# Substitutions in an antibody Fv modelled against an antibiotic biosynthesis monooxygenase

The surface covered by the binder consisted of a short loop and neighbouring helical segments of an antibiotic biosynthesis monooxygenase from Alphaproteobacteria. All structures and outcomes described here were predicted by a model, and none was checked by experiment.

Target sequence: MTAHIIETVTFRLEDGVSKQRFLETVAASTEFIKNRPGFIARRLSCGEDGTWVEHIEWATLEAAQSAAAALPKTESVRPFLDCINGPSAVLRHSVLAVSA

Starting Fv: VH: EVQLQQSGPELVKPGASVKMSCKASGYTFTSDVMHWVKQKPGQGLEWIGYIDTENGKEKYNEKFKGKATLTSDKSSSTAYMELSSLTSEDSAVYYCAREPMFEYWGQGTLVTVSA VL: DIVMTQSPATLSVTPGDRVSLSCRASQSYLNSHHWYRQKSHESPRLLIKYNEKLQSGIPSRFSGSGSGSDFTLSINSVEPEDVGVYYCQNWKGGQITFGSGTKLEIK

A model of the two together, with the target as the first chain:
Amino acid sequence: MTAHIIETVTFRLEDGVSKQRFLETVAASTEFIKNRPGFIARRLSCGEDGTWVEHIEWATLEAAQSAAAALPKTESVRPFLDCINGPSAVLRHSVLAVSA
Amino acid sequence: EVQLQQSGPELVKPGASVKMSCKASGYTFTSDVMHWVKQKPGQGLEWIGYIDTENGKEKYNEKFKGKATLTSDKSSSTAYMELSSLTSEDSAVYYCAREPMFEYWGQGTLVTVSA
Amino acid sequence: DIVMTQSPATLSVTPGDRVSLSCRASQSYLNSHHWYRQKSHESPRLLIKYNEKLQSGIPSRFSGSGSGSDFTLSINSVEPEDVGVYYCQNWKGGQITFGSGTKLEIK
């Protein structure tokens, strides 16, 4: 049995980007991610301090890595990427141990 | 429809201050960031700064620090800019515009600084 | 600081001409560029966002392209209503930068 992979990304928005504007750009990123091979689920949340958390479940590490490589090349998600403070972004992959 | 309605023209003397307004309608005022832009007669566009209307956080172009002060009032859905210590270099049209990608602009406020 | 230089500064054309307006940044950006037209005595109007996406209501004769430090707005067949000053714009790190402007006029 191949364990699923959890991709977490923590990030801050670029200065001057409103939450509402960012959320408007998320729809295109959702469409991109949903259509990637191996995609299972996505949750996107924001803490009180303005730190955002992406939580994406993938069937395999290869699927997660393939999607990450394709993302910056996809014009429809460029507005989403423009909203993110790149230096603040921290990506981790981990093996799903428990799902309830 | 989204509208940004700015206050009327100002004729002011050197050394004075002026405070202009930008009243927003047609959207949730606190969901956006309000920017301000300067344009001297016959010249290009110059970004002044923004205010996050939800939390009051401001950011300024370094050139305008000490010159411009941005505030907002959630209850009236209005953003304000005050220009201090006016000189003839401050004579311009001043625009408000929402978001860093400016889909909607106010009509502009003309400030004329004249002795 | 990043400077965006537009060329040509003035472009005199005949209706029906195909034209290209250039915007060059002093450094490479990762963020997208946006384009505005300002007619005399009016507020600027957003034409193209995110390098290439036409704003609602903008005619298809307008297109945008480019990446890195070089961006282009093209008008396939200029019409008299296209007269005005065109500005490119970028935003990054909370800072907004406008290009120097290109004035489009009819001969």
């Amino acid at each position: 049995m191949t364990a699923h992979i959890i991709e977490t990304v923590t990030f801050r928005l670029e200065d001057g980007v409103s939450k509402q504007r960012f959320l408007e750009t998320v729809a295109a990123s959702t469409e991109f991610i949903k259509n990637r091979p191996g995609f299972i689920a996505r949750r996107l949340s924001c803490g009180e301090d303005g730190t955002w958390v992406e939580h994406i479940e993938w069937a395999t590490l290869e699927a997660a890595q393939s999607a990450a490589a394709a993302l910056p090349k996809t014009e429809s998600v460029r507005p989403f990427l423009d909203c993110i403070n790149g230096p603040s972004a921290v990506l981790r992959h981990s093996v799903l141990a428990v799902s309830a | 429809e989204v509208q940004l309605q700015q206050s009327g023209p100002e004729l002011v003397k050197p050394g004075a201050s002026v405070k202009m307004s930008c009243k927003a309608s047609g959207y949730t005022f606190t969901s956006d960031v309000m920017h301000w832009v300067k344009q001297k007669p016959g010249q290009g566009l110059e970004w002044i700064g923004y205010i996050d209307t939800e939390n009051g956080k401001e950011k300024y172009n370094e050139k305008f620090k000490g010159k411009a002060t941005l505030t907002s009032d959630k209850s009236s859905s209005t953003a304000y800019m005050e220009l201090s210590s006016l000189t003839s270099e401050d004579s311009a049209v001043y625009y408000c515009a929402r978001e860093p990608m400016f889909e909607y602009w106010g009509q502009g406020t003309l400030v004329t600084v004249s002795a | 600081d990043i400077v965006m230089t537009q060329s040509p500064a003035t472009l005199s054309v005949t209706p029906g001409d195909r034209v290209s307006l250039s915007c060059r940044a002093s450094q490479s950006y990762l963020n997208s560029h946006h384009w505005y037209r300002q007619k005399s005595h009016e507020s600027p109007r957003l034409l193209i966002k995110y390098n290439e996406k036409l704003q609602s209501g903008i005619p298809s004769r307008f297109s945008g392209s480019g990446s890195g430090s070089d961006f282009t707005l093209s008008i396939n067949s200029v019409e008299p209503e296209d007269v005005g000053v065109y500005y490119c714009q970028n935003w990054k790190g909370g800072q907004i930068t406008f290009g120097s402007g290109t004035k489009l006029e009819i001969k």

Heavy- and light-chain residues carry the prefixes H: and L:, and target residues carry none. Numbering is sequential along each chain and follows no antibody scheme.

The target loop ran from E14 to S18, while Q20, R21, E24 and the contacted residues from E75 to C83 lay in helices. Initially, the heavy chain met the loop, Q20 and R21, and the light chain reached from the loop to P79 and D82. Each mutant was made from the best design so far, called the parent, and compared with it.

## 1. H:V33->Y and L:G94->R

Together, H:V33->Y and L:G94->R were predicted to be very harmful. In the parent, H:V33 of CDR-H1 lay against G16, and L:G94 of CDR-L3 formed a main-chain hydrogen bond with D15. The mutant could not be placed reliably on the target. Both replacements added bulk beside the loop, so crowding was plausible, but their effects could not be separated. Neither was kept.

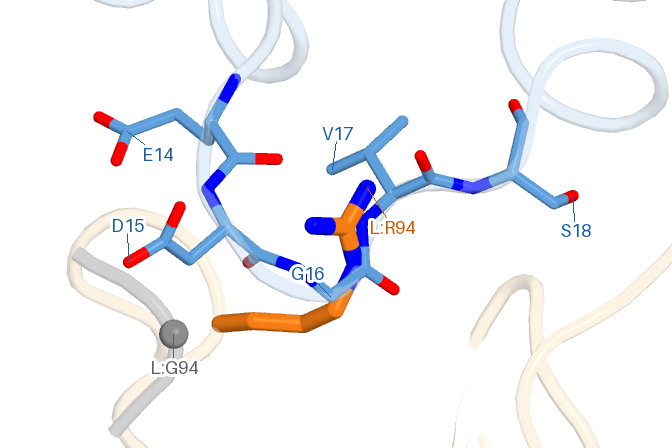
L:G94->R, laid onto the parent's pose beside target residues E14 to S18, with the old side chain gray, the new one orange and the target blue. These views use one predicted model apiece and draw its polar contacts as dashes; the text counts only contacts that most of the models share.

## 2. L:Q55->E

Predicted binding was stronger with L:Q55->E. Neither residue at this CDR-L2 position made a lasting contact with the target. Elsewhere, H:E103 gained a salt bridge with R21, while the hydrogen bond between L:G94 and D15 was lost. The benefit was presumably indirect, perhaps arising from altered charge or loop positioning. This mutant became the parent.

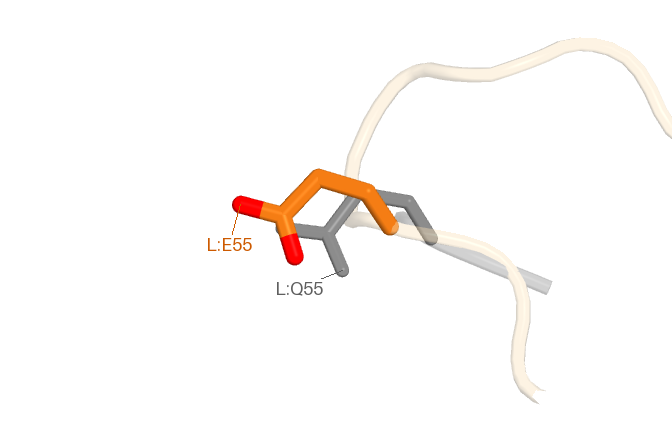
L:Q55->E, with no target residue near enough to be drawn.

## 3. H:Y50->G

H:Y50->G left the Fv far less likely to bind, by the model. This CDR-H2 tyrosine had rested against D15 and G16 and hydrogen-bonded to the G16 backbone. With glycine, no dependable binding arrangement emerged. A glycine in the target leaves its main chain accessible, and the ring and hydroxyl probably exploited that opening. The tyrosine stayed.

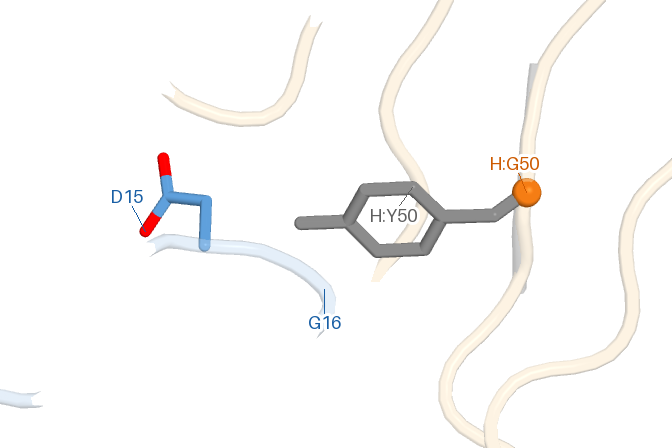
H:Y50->G, laid onto the parent's pose beside target D15 and G16.

## 4. H:Y50->K and L:W91->L

The mutant combining H:Y50->K and L:W91->L came out far behind in the prediction. Besides changing the tyrosine at G16, it removed a CDR-L3 tryptophan that had spanned E14, V17, D82 and C83. The position of the mutant on the target was uncertain. Neither lysine nor leucine offers a broad, flat face, which may explain the loss, although the share of each was unknown. Both were discarded.

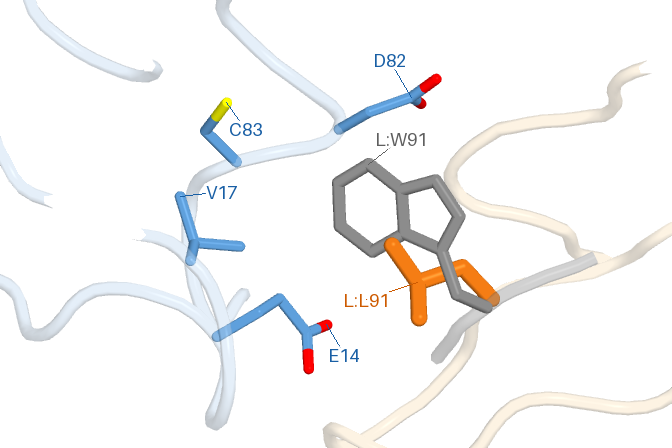
L:W91->L, laid onto the parent's pose among target E14, V17, D82 and C83.

## 5. L:N51->T

With L:N51->T, the Fv was predicted to bind much more weakly. The CDR-L2 asparagine had only grazed R78, yet the mutant yielded no trustworthy model of the complex. So small a contact did not explain the result. The branched threonine may have disturbed the shape of CDR-L2, and the asparagine was retained.

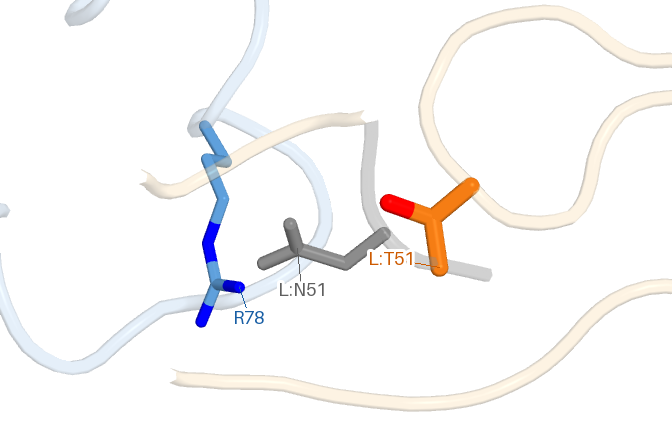
L:N51->T near target R78.

## 6. H:S31->D and H:D32->Y

The CDR-H1 pair H:S31->D and H:D32->Y was predicted to be very helpful. H:S31 had hydrogen-bonded to Q20, whereas H:D31 packed against it and made a backbone hydrogen bond to S18. H:D32 had scarcely reached S18, but H:Y32 lay along Q20, R21 and E24 and hydrogen-bonded to E24. Salt bridges also appeared from H:K57 to D15 and from L:K92 to E14.

Wider coverage of the helix, with a hydrogen-bond donor for E24, was a plausible explanation, but neither substitution was tested alone. Both were carried forward.

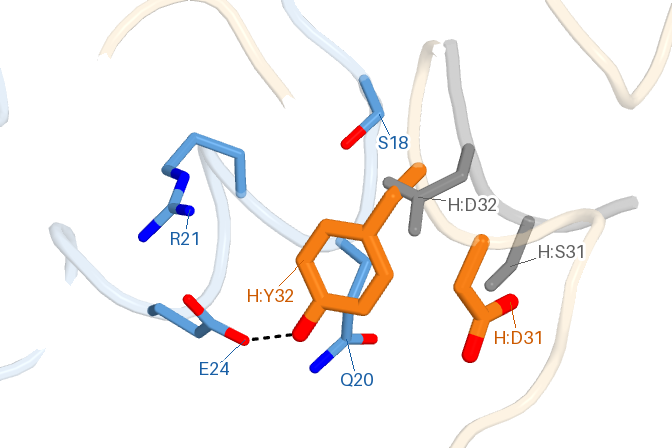
H:D32->Y and H:S31->D beside target S18, Q20, R21 and E24.

## 7. H:P100->Y

H:P100->Y came out ahead in the prediction. The CDR-H3 proline had made only glancing contact with G16 and V17, while the tyrosine packed against V17, R21 and C83. Its ring probably filled space between the loop and helices, where valine, cysteine and the aliphatic part of arginine offered nonpolar surface. This mutant became the parent.

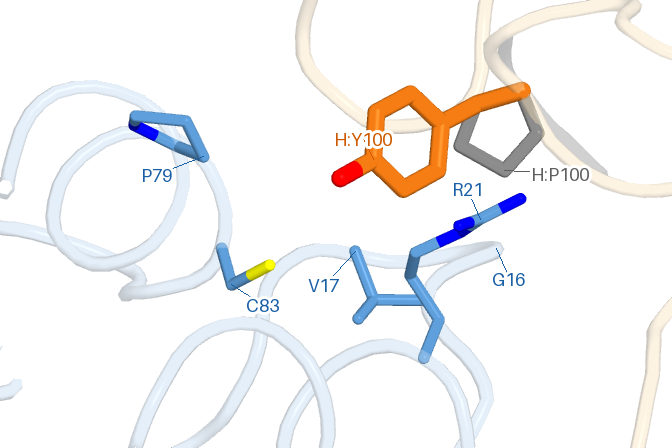
H:P100->Y among target G16, V17, R21, P79 and C83.

## 8. L:G93->K

Predicted binding was essentially unchanged by L:G93->K. Like the glycine, the lysine in CDR-L3 only brushed E14 and D15. It formed no salt bridge, so proximity to acidic residues was evidently not enough to make a positive charge useful. The parent was kept.

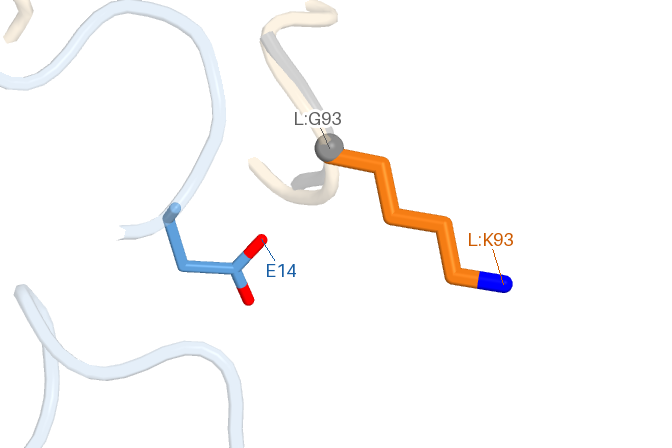
L:G93->K near target E14.

## 9. L:G94->N

L:G94->N was predicted to be harmful. In the current parent, L:G94 again formed its main-chain hydrogen bond with D15, and asparagine replaced this with simple packing. Glycine may have allowed a close approach or backbone conformation that larger residues could not, consistent with the earlier mutant containing L:R94. Glycine was retained.

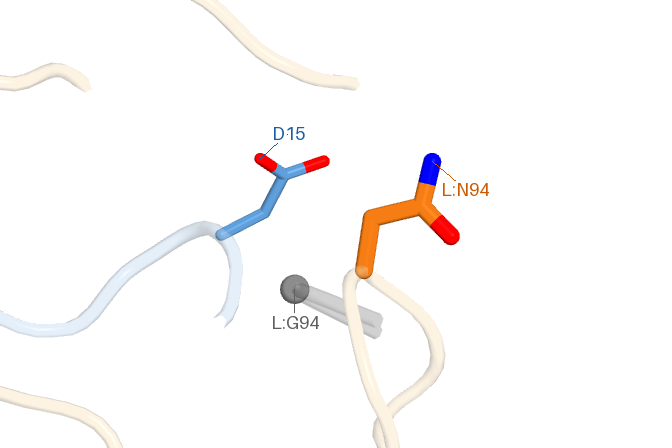
L:G94->N beside target D15.

## 10. H:V33->Y and L:K53->M

The combination of H:V33->Y and L:K53->M came out about level in the prediction. H:Y33 kept the contact with G16 and extended to S18. In CDR-L2, L:K53 had skimmed E75, S76 and P79, whereas methionine settled against P79. H:E99 gained packing on S18, but H:K57 lost its salt bridge with D15, so gains and losses may have cancelled.

That H:Y33 was accommodated here cast suspicion on L:G94->R in mutant 1, although the parents differed. Neither new substitution was adopted.

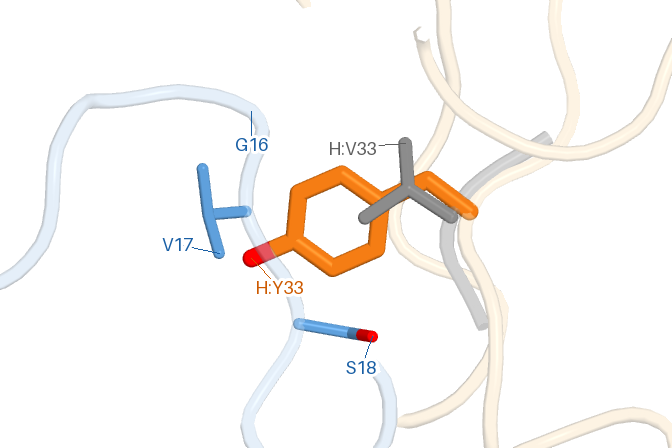
H:V33->Y beside target G16, V17 and S18.

## 11. L:E52->S

L:E52->S was predicted to be harmless but no improvement. The CDR-L2 glutamate had sat against E75 despite their like charges, and serine made only slight contact. Any relief of repulsion may have been offset by lost packing, or water may already have screened the charges. The parent was unchanged.

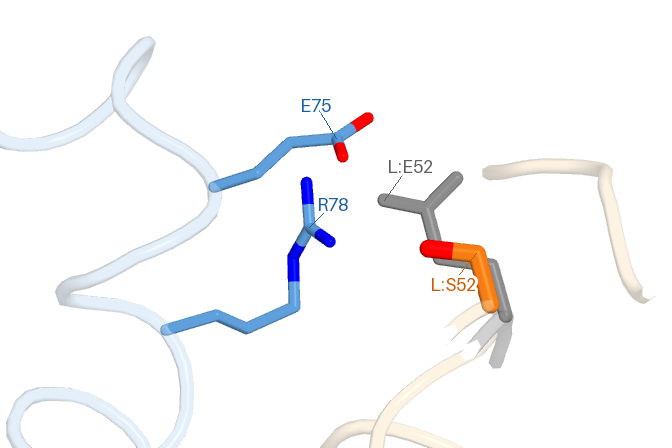
L:E52->S near target E75 and R78.

## 12. L:L30->R and L:Y50->N

Predicted binding was weaker when L:L30->R and L:Y50->N were combined. L:L30 in CDR-L1 had no persistent target contact, and arginine came only marginally into contact with R78 and D82. In CDR-L2, asparagine still packed against P79, as tyrosine had. Aromatic rings stack well on proline, so that contact may have become poorer, but the arginine could also have contributed. Both were dropped.

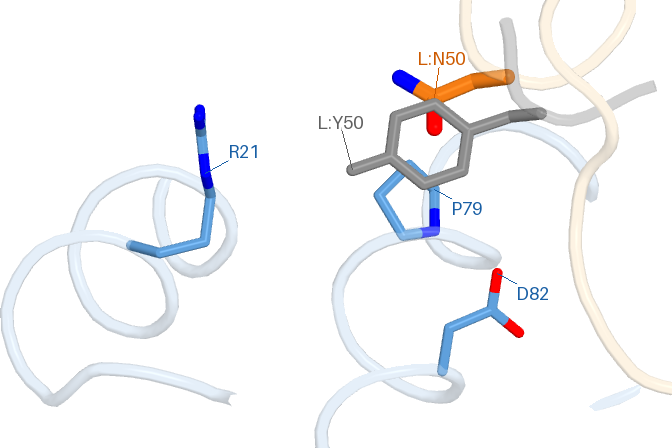
L:Y50->N near target R21, P79 and D82.

## 13. L:K53->H

With L:K53->H, the Fv was about as likely to bind as the parent, by the model. The faint contacts of lysine with E75, S76 and P79 dwindled to a faint contact with E75. This edge position seemed to contribute little, in keeping with the neutral mutant containing L:M53. Lysine stayed.

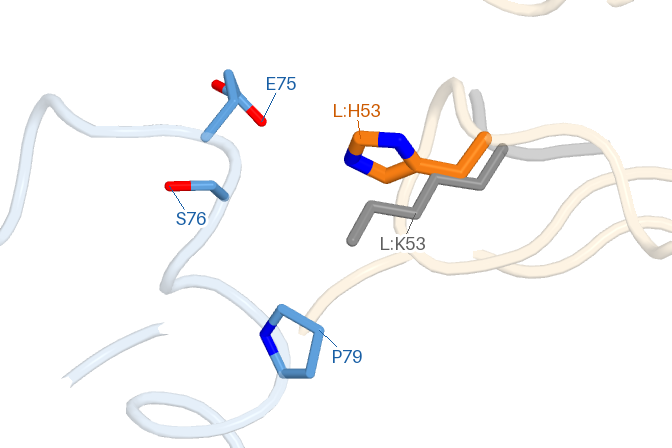
L:K53->H near target E75, S76 and P79.

## 14. L:N31->T

L:N31->T made little difference to predicted binding. Both side chains packed against D82 from CDR-L1, suggesting that either small polar residue could supply the contact. The substitution was not carried forward.

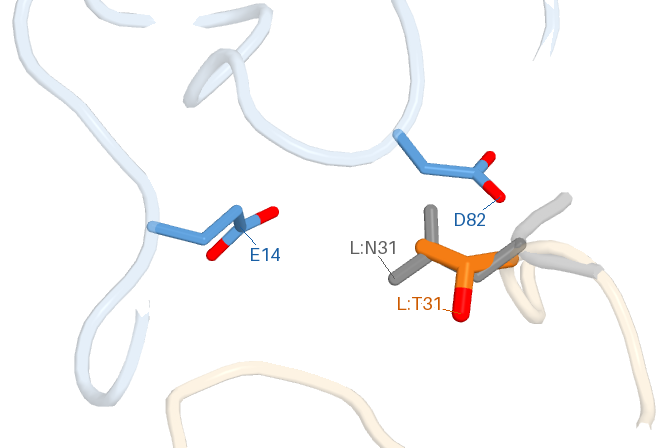
L:N31->T near target E14 and D82.

## 15. L:Y50->I

The L:Y50->I mutant was predicted to bind more weakly. Isoleucine preserved the contact with P79 and added one with R78, so the contacts alone did not explain the decline. Taken with mutant 12, the result suggested that a flat ring suited P79 better than a small polar or branched aliphatic side chain. Tyrosine was kept.

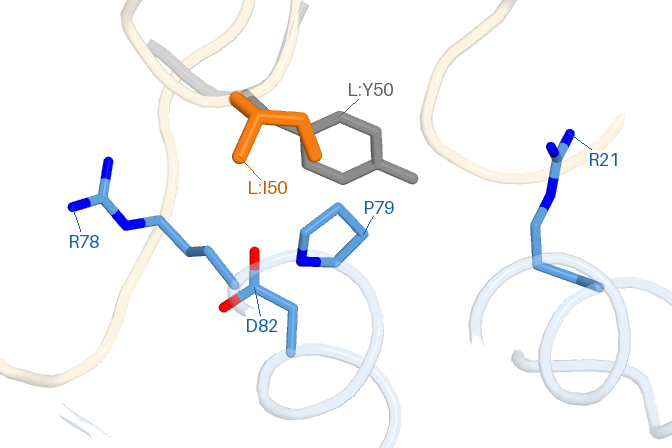
L:Y50->I among target R21, R78, P79 and D82.

## 16. H:D31->M

H:D31->M came out behind in the prediction. Methionine kept both the backbone hydrogen bond to S18 and the packing against Q20, leaving no visible cause among the contacts. A short, charged side chain may have suited these polar surroundings better than a long hydrophobic one. Aspartate remained.

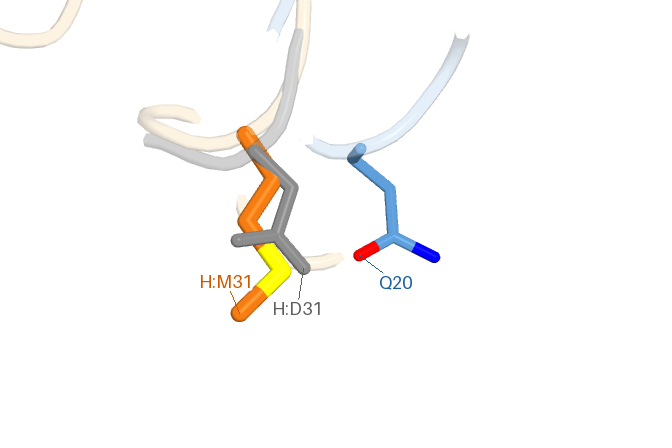
H:D31->M beside target Q20.

## 17. H:Y32->R

H:Y32->R was predicted to be roughly neutral. Arginine still packed against Q20 and replaced the hydrogen bond to E24 with a salt bridge, but it brought positive charge close to R21, on which tyrosine had packed. Elsewhere, H:V33 gained packing on S18 and H:Y50 on D15, while H:E99 lost its hydrogen bond to the S18 backbone. These effects apparently balanced, and the parent was kept.

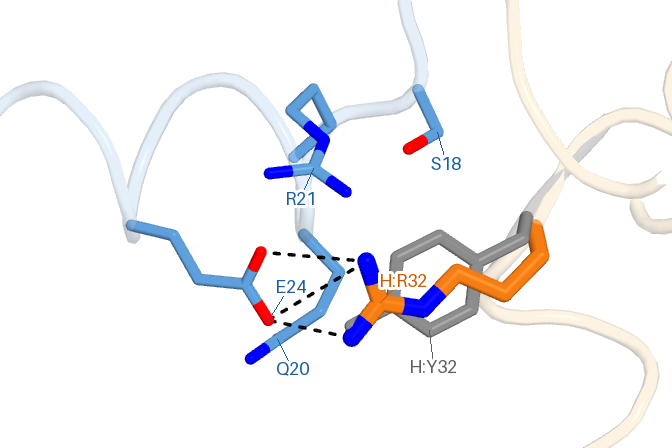
H:Y32->R beside target S18, Q20, R21 and E24.

## 18. H:Y100->E

H:Y100->E made the Fv less likely to bind, by the model. Glutamate formed a salt bridge with R21 but gave up the packing against V17, R21 and C83, and H:E99 lost its hydrogen bond to the S18 backbone. As with the original proline, the site was probably underfilled, and an ion pair did not compensate. Tyrosine was retained.

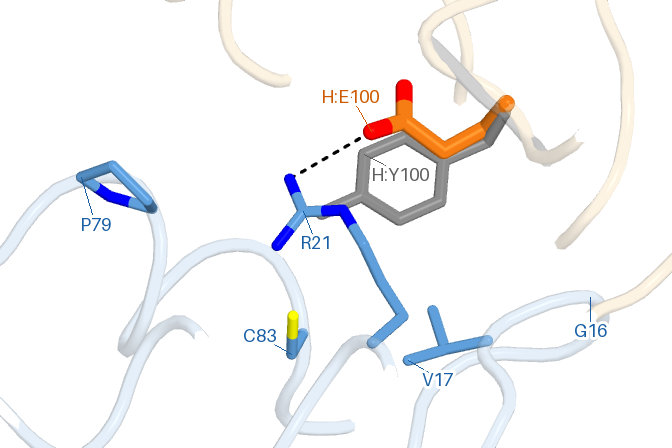
H:Y100->E among target G16, V17, R21, P79 and C83.

## Final design and preferences of the target

The best design was mutant 7, carrying L:Q55->E, H:S31->D, H:D32->Y and H:P100->Y. It was predicted to bind much more tightly than the starting Fv, and its interface was modelled with confidence.

Final Fv: VH: EVQLQQSGPELVKPGASVKMSCKASGYTFTDYVMHWVKQKPGQGLEWIGYIDTENGKEKYNEKFKGKATLTSDKSSSTAYMELSSLTSEDSAVYYCAREYMFEYWGQGTLVTVSA VL: DIVMTQSPATLSVTPGDRVSLSCRASQSYLNSHHWYRQKSHESPRLLIKYNEKLESGIPSRFSGSGSGSDFTLSINSVEPEDVGVYYCQNWKGGQITFGSGTKLEIK

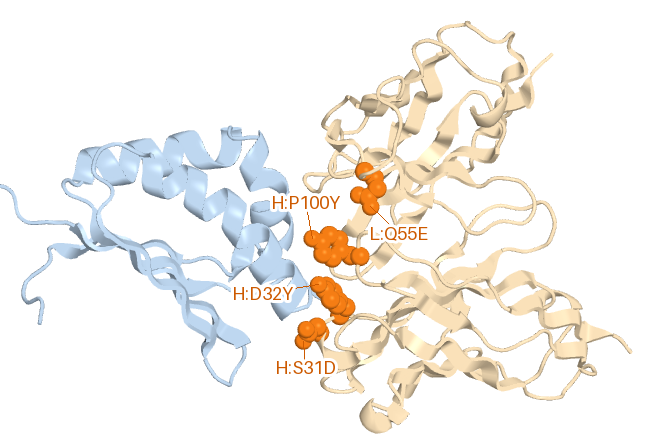
The final complex, with the target pale blue, the binder pale orange and side chains that differ from the start shown as orange spheres.

The predictions favored aromatic side chains at the core of the interface: H:Y50 on G16, H:Y100 against V17, R21 and C83, and L:Y50 on P79. L:W91 covered E14 and V17, although it was never changed alone. At H:32, they favored a long side chain able to reach E24 and donate a hydrogen bond, with tyrosine and arginine performing similarly.

Polar contacts surrounded this core. H:K57 and H:K59 paired with D15, H:E103 paired with R21, and H:E99 and L:S32 hydrogen-bonded to S18 and D82, respectively, though none of these positions was varied. The model also preferred H:D31, L:G94, L:N51 and L:E55 over the alternatives tried, the last two despite little or no target contact. L:31, L:52, L:53 and L:93 tolerated substitution without gain.

The predictions argued against shrinking the core aromatics, trading the packing at H:100 for a salt bridge, adding a side chain at L:94, or placing methionine at H:31 or threonine at L:51.